# A minibinder on the sheet face of a RelE/StbE toxin

The surface covered by this binder was a β-sheet with a hydrophobic middle, a strongly basic edge and helices alongside. It belonged to a bacterial type II toxin-antitoxin mRNA interferase toxin of the RelE/StbE family.

Target sequence: MTPYRLKIHKHVKKFLLSLSPEWRNRFYDKLEILRQNPRDSKQLDIKPMQGAGDAIYRLRIGQYRLIYQVVDQELVIFLMTAGSRGDVYK

Starting binder, 92 residues: MSYQEEYEKLKKKFEKNPTDKTMEELEDLVLLLSAKGDEEKDSKLKKEIEKTGFKAAKYLFGPLRKHINNPKYMYAPLSLKEILKKELGENQ

A model of the two together, with the target as the first chain:
């Protein structure tokens, strides 16, 4: 199976740069699995967001979440936003 | 204020002034609603939270797809290791 290409939004890049090396390495490992199969719910804690046709998913990694969209015809995964549980809205 | 009302407020704020800050506020709401939906035990409230979170994500990804055709804002690694070395300083 051909791995999907990642397209990483600048906000996700900013988030990854803010992580400790340990957490960044955990994200790297999960993103490699995601590239091989963006719907691998056996190895990844993923959940489709509700609604038809948009292929939008949430990947959970510990206290963090990544929202991504899959475009199968292009073999592309858009990494759109990532962060903690939204505690920043306090 | 309900989550639906919060979404409408942030959506209008972004539409009046579409900046990284106002976009990040919507992104943060999507992340919050994802977490709240996972935690919620009442099935009716859980579905409402998840519906609002999806609506926000769908709206957010619409503008982002237009922006992500702009290579200035999207990074397409040849390999994850390669981009993370260059962009994240992972030479250690």
């Amino acid at each position: 199976m051909t791995p999907y290409r990642l397209k990483i939004h600048k906000h996700v890049k900013k988030f990854l740069l803010s992580l400790s090396p340990e957490w960044r390495n955990r994200f790297y490992d999960k993103l490699e699995i995601l590239r091989q199969n963006p719907r691998d719910s056996k190895q990844l804690d993923i959940k489709p967001m509700q609604g038809a046709g948009d292929a939008i998913y949430r990947l959970r990694i510990g206290q963090y979440r990544l929202i991504y969209q899959v475009v199968d015809q292009e073999l592309v995964i858009f990494l759109m936003t990532a962060g903690s549980r939204g505690d920043v809205y306090k | 204020m309900s989550y639906q009302e919060e979404y409408e407020k942030l959506k209008k704020k972004f539409e009046k002034n579409p900046t990284d800050k106002t976009m990040e506020e919507l992104e943060d709401l999507v992340l919050l609603l994802s977490a709240k939906g996972d935690e919620e035990k009442d099935s009716k409230l859980k579905k409402e939270i998840e519906k609002t979170g999806f609506k926000a994500a769908k709206y957010l990804f619409g503008p982002l797809r237009k922006h992500i055709n702009n290579p200035k804002y999207m990074y397409a690694p040849l390999s994850l290791k390669e981009i993370l070395k260059k962009e994240l300083g992972e030479n250690q």

All complexes were modelled, so structures and binding outcomes alike are predictions rather than measurements.

At the start, binder helix 2 ran from target H11 across I67 to the basic edge, and helix 3 covered target M49, I56 and M80. A binder loop followed target K7 to K10, and helix 4 rested against target L16, L17 and Y28. Each trial mutated the working design, meaning the best binder so far. Mutations always name binder residues, and because they came in threes, their individual effects could only be inferred.

## Trial 1: E39S+R65K+I68R

Binder E39 formed a salt bridge with target R85, binder R65 grazed target Q69, and I68 lay against target F78 and M80. The prediction was that this variant may well bind far less tightly than the working design. No reliable pose emerged. Removing a charge pair while bringing arginine to a hydrophobic patch was a plausible cause.

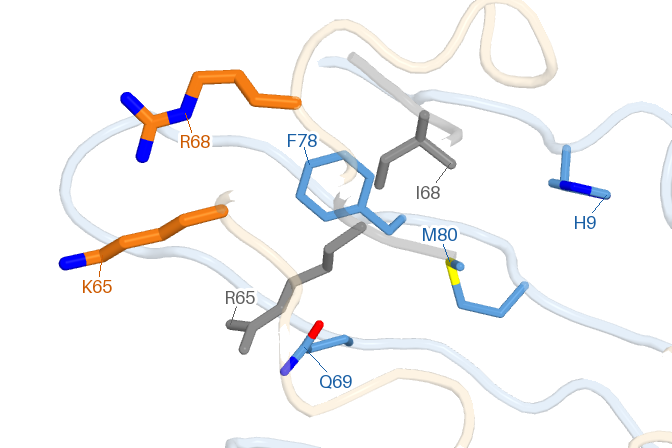
I68R and R65K on the earlier pose near target Q69, F78 and M80, with old side chains gray, new ones orange and target residues blue. Each close-up shows one of several predicted models, with close polar atoms joined by dashes; a bond that most other predictions lack is treated as absent in the text.

## Trial 2: L29Y+K58E+F61R

L29 had no regular partner, K58 paired with target D54, and F61 covered target I56, I67, Q69 and M80. The predicted consequence for complex formation was a large loss. The binder could not be placed with confidence. Glutamate may have repelled target D54, and burying arginine on the sheet was probably costly.

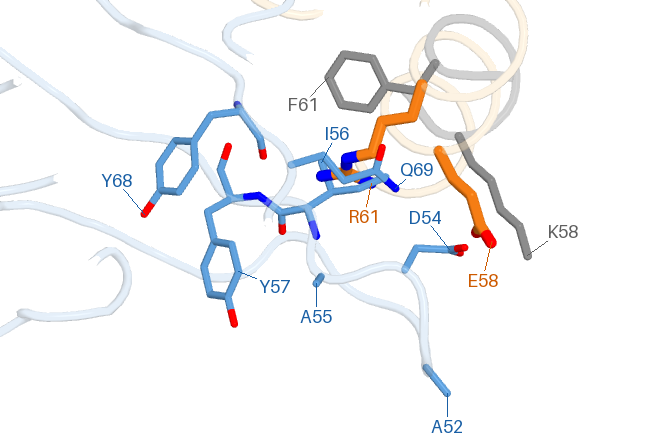
F61R and K58E on the earlier pose, near target D54, I56 and Q69.

## Trial 3: E24K+F54A+A76D

E24 touched target H11, F54 lay on target M49, Q50 and D54, and A76 brushed target L6. Compared with the working design, the mutations produced tighter predicted binding, and all three were carried forward. K24 kept target H11, A54 met target M49 and A52, and D76 gained a salt bridge to target K7. That bridge may have outweighed the lost ring.

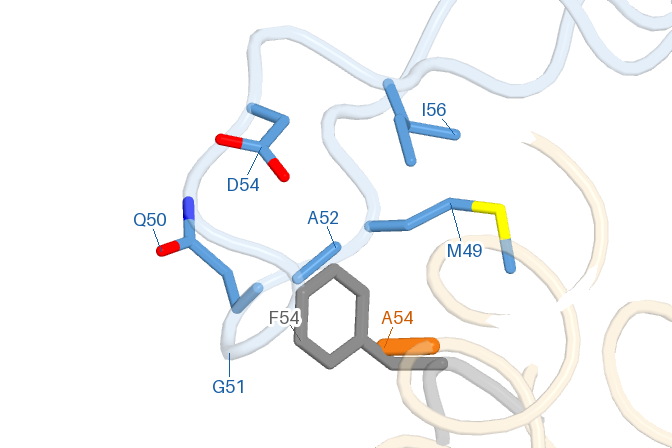
F54A beside target M49, Q50, A52 and D54.

## Trial 4: F61I+Y75A+K81L

F61 now touched target Q69, F78 and M80. Loop residue Y75 hydrogen-bonded to target I8, backbone to backbone, and K81 grazed target Y28. The computed effect on binding was neutral, so the working design stayed. I61 reached target D54, I56 and Q69, whereas A75 lost the backbone bond, which suggested that bond was dispensable or compensated for.

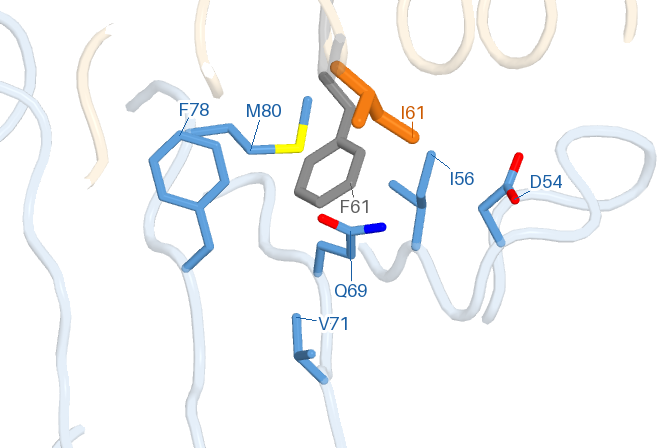
F61I among target I56, Q69, F78 and M80.

## Trial 5: F61T+Y75I+D76W

F61 sat on the sheet, Y75 lay along target I8, K10 and K13, and D76 paired with target K7. If tested, the variant would be expected to come out level with the working design. T61 kept only target M80 and the loop lost two backbone bonds, but W76 settled on target L6 and I8, perhaps making up the difference.

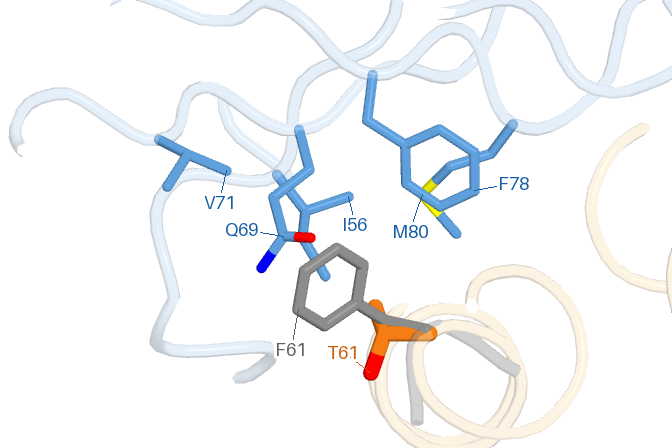
F61T near target Q69, F78 and M80.

## Trial 6: A35Q+E50F+L88E

A35 touched target R65 and R85, E50 paired with target K47, and L88 met target L17 and R24. In the modelled complex, the change was affinity-neutral. Q35 made only glancing contacts, F50 found target M49, and E88 paired with target R24. One salt bridge had apparently been traded for another.

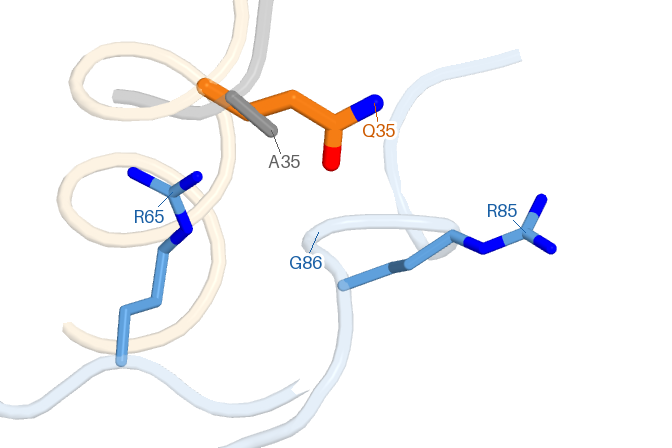
A35Q beside target R65, R85 and G86.

## Trial 7: E39N+Y73K+E90D

E39 paired with target R85, Y73 held target K10 through packing and a backbone hydrogen bond, and E90 had no lasting contact. Modelling suggested that this variant may well bind less tightly than the working design. None of the new residues engaged the target steadily, so the losses at 39 and 73 were the likely cause.

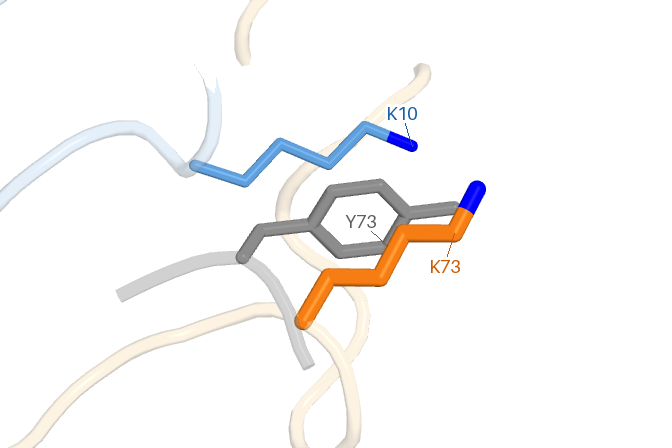
Y73K next to target K10.

## Trial 8: K24E+E27Q+L84I

K24 touched target H11, E27 hydrogen-bonded to target H11 and T81, and L84 lay on target L16, L17 and Y28. The mutations made no appreciable difference to predicted complex formation. E24 paired with target K14, Q27 bonded to target H9 and the M80 backbone, and I84 touched target L17 and R24. This region seemed to offer alternative polar partners.

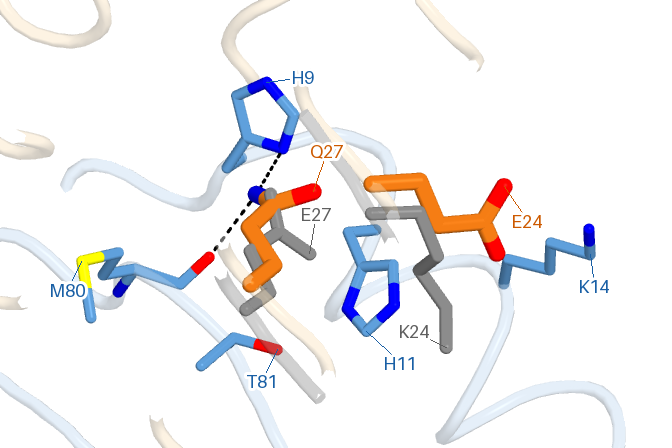
E27Q and K24E near target H9, H11, K14 and T81.

## Trial 9: F61W+Y75F+E87D

F61 covered target Q69, F78 and M80, Y75 bonded to target I8, and E87 paired with target K13. Against the working design, these mutations gave roughly equivalent computed binding. W61 covered target I67, M80 and T81, F75 kept the backbone bond, and D87 switched to target R24. Each kept its chemical class, which probably explained the tolerance.

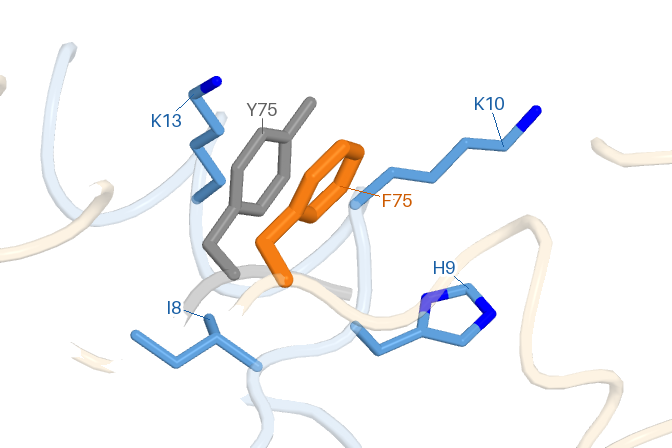
Y75F along target I8, H9, K10 and K13.

## Trial 10: D38Q+A54L+F61Q

D38, on helix 2, formed salt bridges with target K47, R58, R60 and R65. A54 touched target M49 and A52, and F61 lay on the sheet. The predicted effect on binding was unfavorable. Q38 hydrogen-bonded to target R65, L54 met target M49 and Q50, and Q61 bonded to target Q69. Losing the negative charge amid so many basic residues was the likeliest cost, though a polar residue at 61 may have contributed.

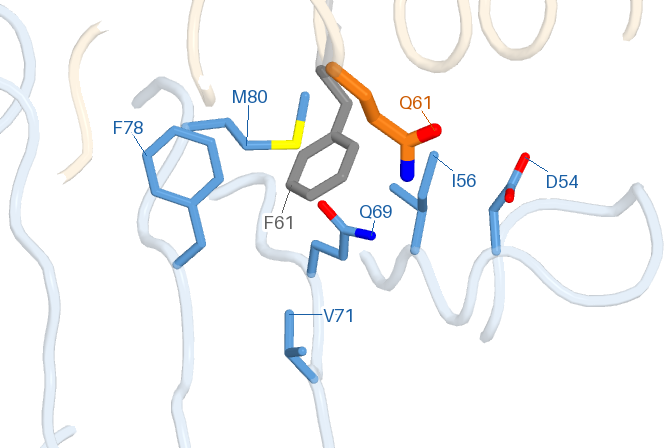
F61Q among target I56, Q69 and M80.

## Trial 11: D20Y+L32W+M74A

D20 paired with target K10, L32 skimmed target R85 and V88, and M74 nestled among target K7, I8, H9 and F78. In a test, this variant would be expected to fall behind the working design. W32 gained contacts with target R85, G86 and Y89, but these apparently could not repay the lost salt bridge and methionine packing.

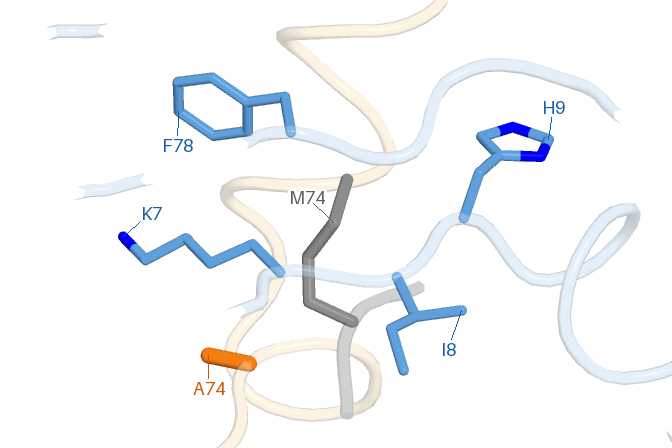
M74A beside target K7, I8, H9 and F78.

## Trial 12: V30M+K46W+L60W

V30 touched target I67, K46 sat near the like charge of target K47, and L60 met target M80. The change was modelled as strongly affinity-reducing. M30 still touched target I67, W46 had no stable partner, and W60 only grazed target M80. These modest shifts did not explain so large a drop, although crowding by bigger side chains was possible.

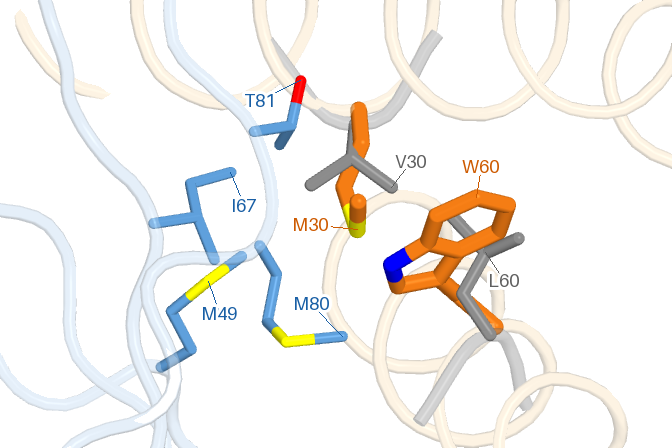
V30M and L60W near target M49, I67 and M80.

## Trial 13: L31Q+L80M+K81I

L31 sat among target R65, I67, T81 and A82. On helix 4, L80 touched target I8 and K81 brushed target Y28. By prediction, this variant may well bind much more weakly than the working design. Q31 hydrogen-bonded to target T81 and the R65 backbone, and binder M80 and I81 both found packing, but Y73 lost its bond to target K10. The new hydrogen bonds probably did not pay for burying a polar amide in place of leucine.

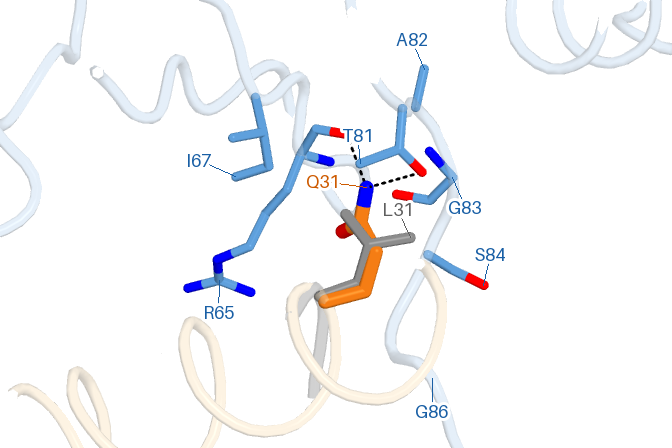
L31Q among target R65, I67, T81 and A82.

## Trial 14: Y3H+E27S+L64K

Y3 had no regular target contact, E27 bonded to target H11 and T81, and L64 covered target H9, F78 and M80. Predicted complex formation was essentially unchanged. S27 merely touched target T81, and neither H3 nor K64 engaged the target. The lost interactions seemed to matter less than their appearance suggested.

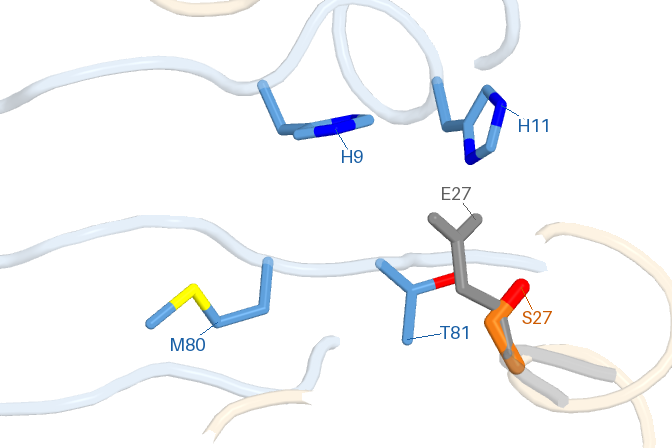
E27S near target H9, H11 and T81.

## Trial 15: D20E+V30G+D38N

D20 paired with target K10, V30 rested on target I67, and D38 faced the target's basic cluster. Relative to the working design, the mutations produced far looser predicted binding. No trustworthy pose was found. Asparagine removed the charge at 38, while glycine likely cost both packing and helix stability.

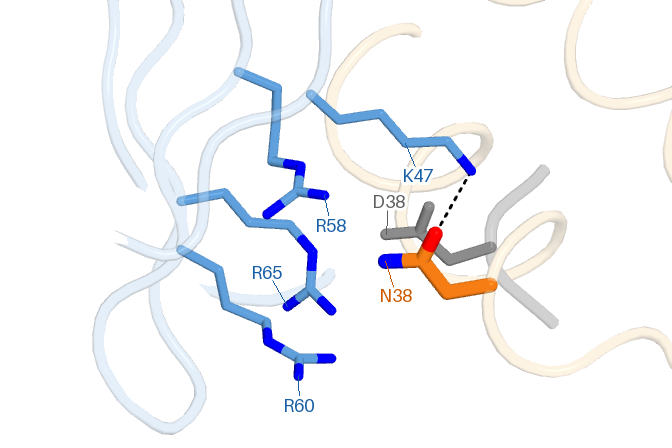
D38N on the earlier pose, facing target K47, R58, R60 and R65.

## Trial 16: M23T+Y75M+L80V

M23 skimmed target H9, Y75 lay along target I8, K10 and K13, and L80 touched target I8. The computed verdict on binding was unfavorable. T23 met target H11, M75 lacked the backbone bond, and V80 shifted to target L6. Other replacements of Y75 had been tolerated, so a disturbed helix 4 was a likelier cause: L84 left target L17, and E87 lost its bridge to target K13.

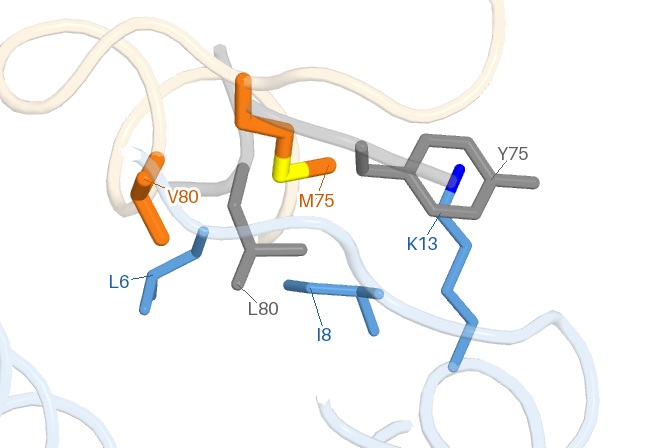
Y75M and L80V near target L6, I8 and K13, with the old binder laid onto the new pose.

## Trial 17: S34T+A54F+F61I

S34 hydrogen-bonded to target R65, A54 touched target M49 and A52, and F61 covered target Q69, F78 and M80. If tested, this variant would be expected to come out ahead, and it became the working design. T34 met target M49 and R58, the restored F54 spread over target M49, Q50, G51, D54 and I56, and I61 touched target I56, Q69 and M80. Binder K58 regained its bridge to target D54. Fuller coverage of target M49 and I56 plausibly explained the gain, though no single mutation could be credited.

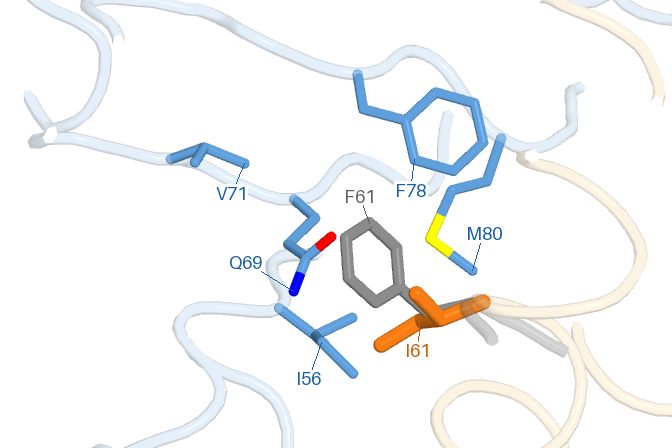
F61I against target I56, Q69 and M80.

## Trial 18: T34L+K46E+I61Y

T34 lay on target M49 and R58, K46 remained near target K47, and I61 covered target I56, Q69 and M80. For the modelled complex, this was a sharply affinity-reducing change. L34 added target I67, E46 found no partner, and Y61 moved to target I67 and M80. Binder D38 lost target R58, and E27 lost its bond to target T81, hinting that the new side chains fitted poorly together and shifted helix 2.

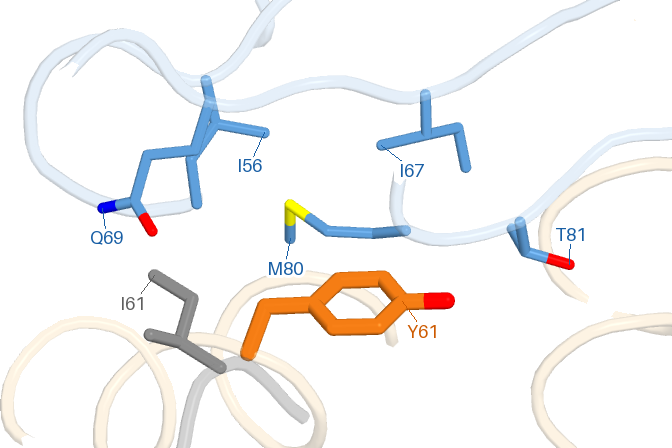
I61Y among target I56, I67, Q69 and M80.

## Trial 19: D38W+K46L+Y75Q

D38 paired with target R58 and R65, K46 neighbored target K47, and Y75 by now only brushed target L6 and I8. The prediction was that this variant may well bind far less tightly than the working design. Its placement was too uncertain to read contacts from. A bulky, uncharged ring at the basic cluster was the most plausible cause.

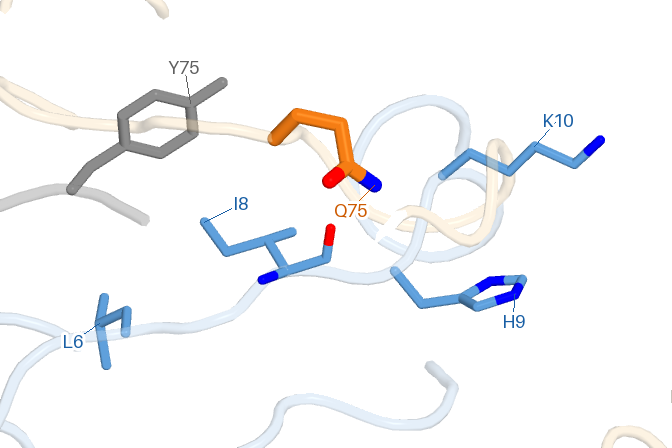
Y75Q on the earlier pose, near target L6, I8, H9 and K10.

## The resulting design: E24K+S34T+F61I+A76D

The best design overall came from trial 17 and was predicted to bind better than the start, with a confidently modelled interface. Position 54 had returned to phenylalanine, leaving four net mutations.

Final sequence: MSYQEEYEKLKKKFEKNPTDKTMKELEDLVLLLTAKGDEEKDSKLKKEIEKTGFKAAKYLIGPLRKHINNPKYMYDPLSLKEILKKELGENQ

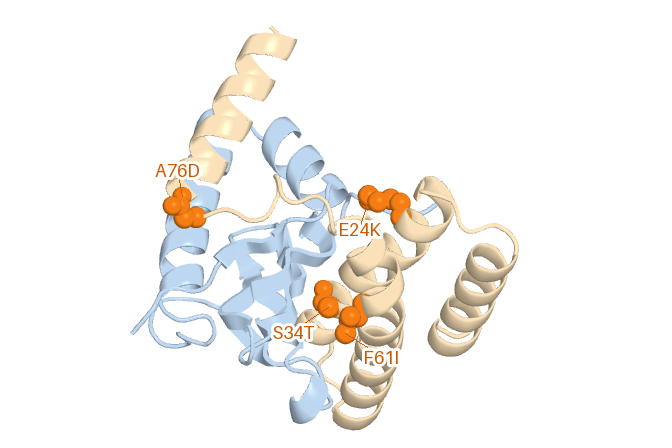
The whole final complex, with the target pale blue, the binder pale orange and side chains that differ from the start as orange spheres.

## What this target wants from a binder

The predictions favored acidic side chains facing the target's basic residues. The clearest case was binder D38 against target R58 and R65, followed by E39 against target R85 and D20 against target K10. Every variant that changed one of these fared worse, though always alongside other mutations.

Across the sheet, they favored well-fitted, largely hydrophobic side chains: binder V30 and L31 on target I67, T34 and F54 around target M49, and I61 over target I56 and M80. Position 61 also accepted phenylalanine, tryptophan and threonine, whereas arginine, glutamine and tyrosine appeared only in losing variants.

Binder positions 27, 64, 75, 76, 87 and 88 were more forgiving. The loop's backbone bonds and the D76 salt bridge were not among the final design's steady contacts, so they appeared optional.

The predictions argued against neutralizing D38 or E39, making L31 polar, or placing glycine or extra bulk at V30. Variants altering binder K46 or L80 also consistently lost ground, so even an apparent charge clash, as at K46, was no sure opportunity. Added contacts alone did not ensure better predicted binding, which was strongest when the key charge pairs and close hydrophobic packing were present together.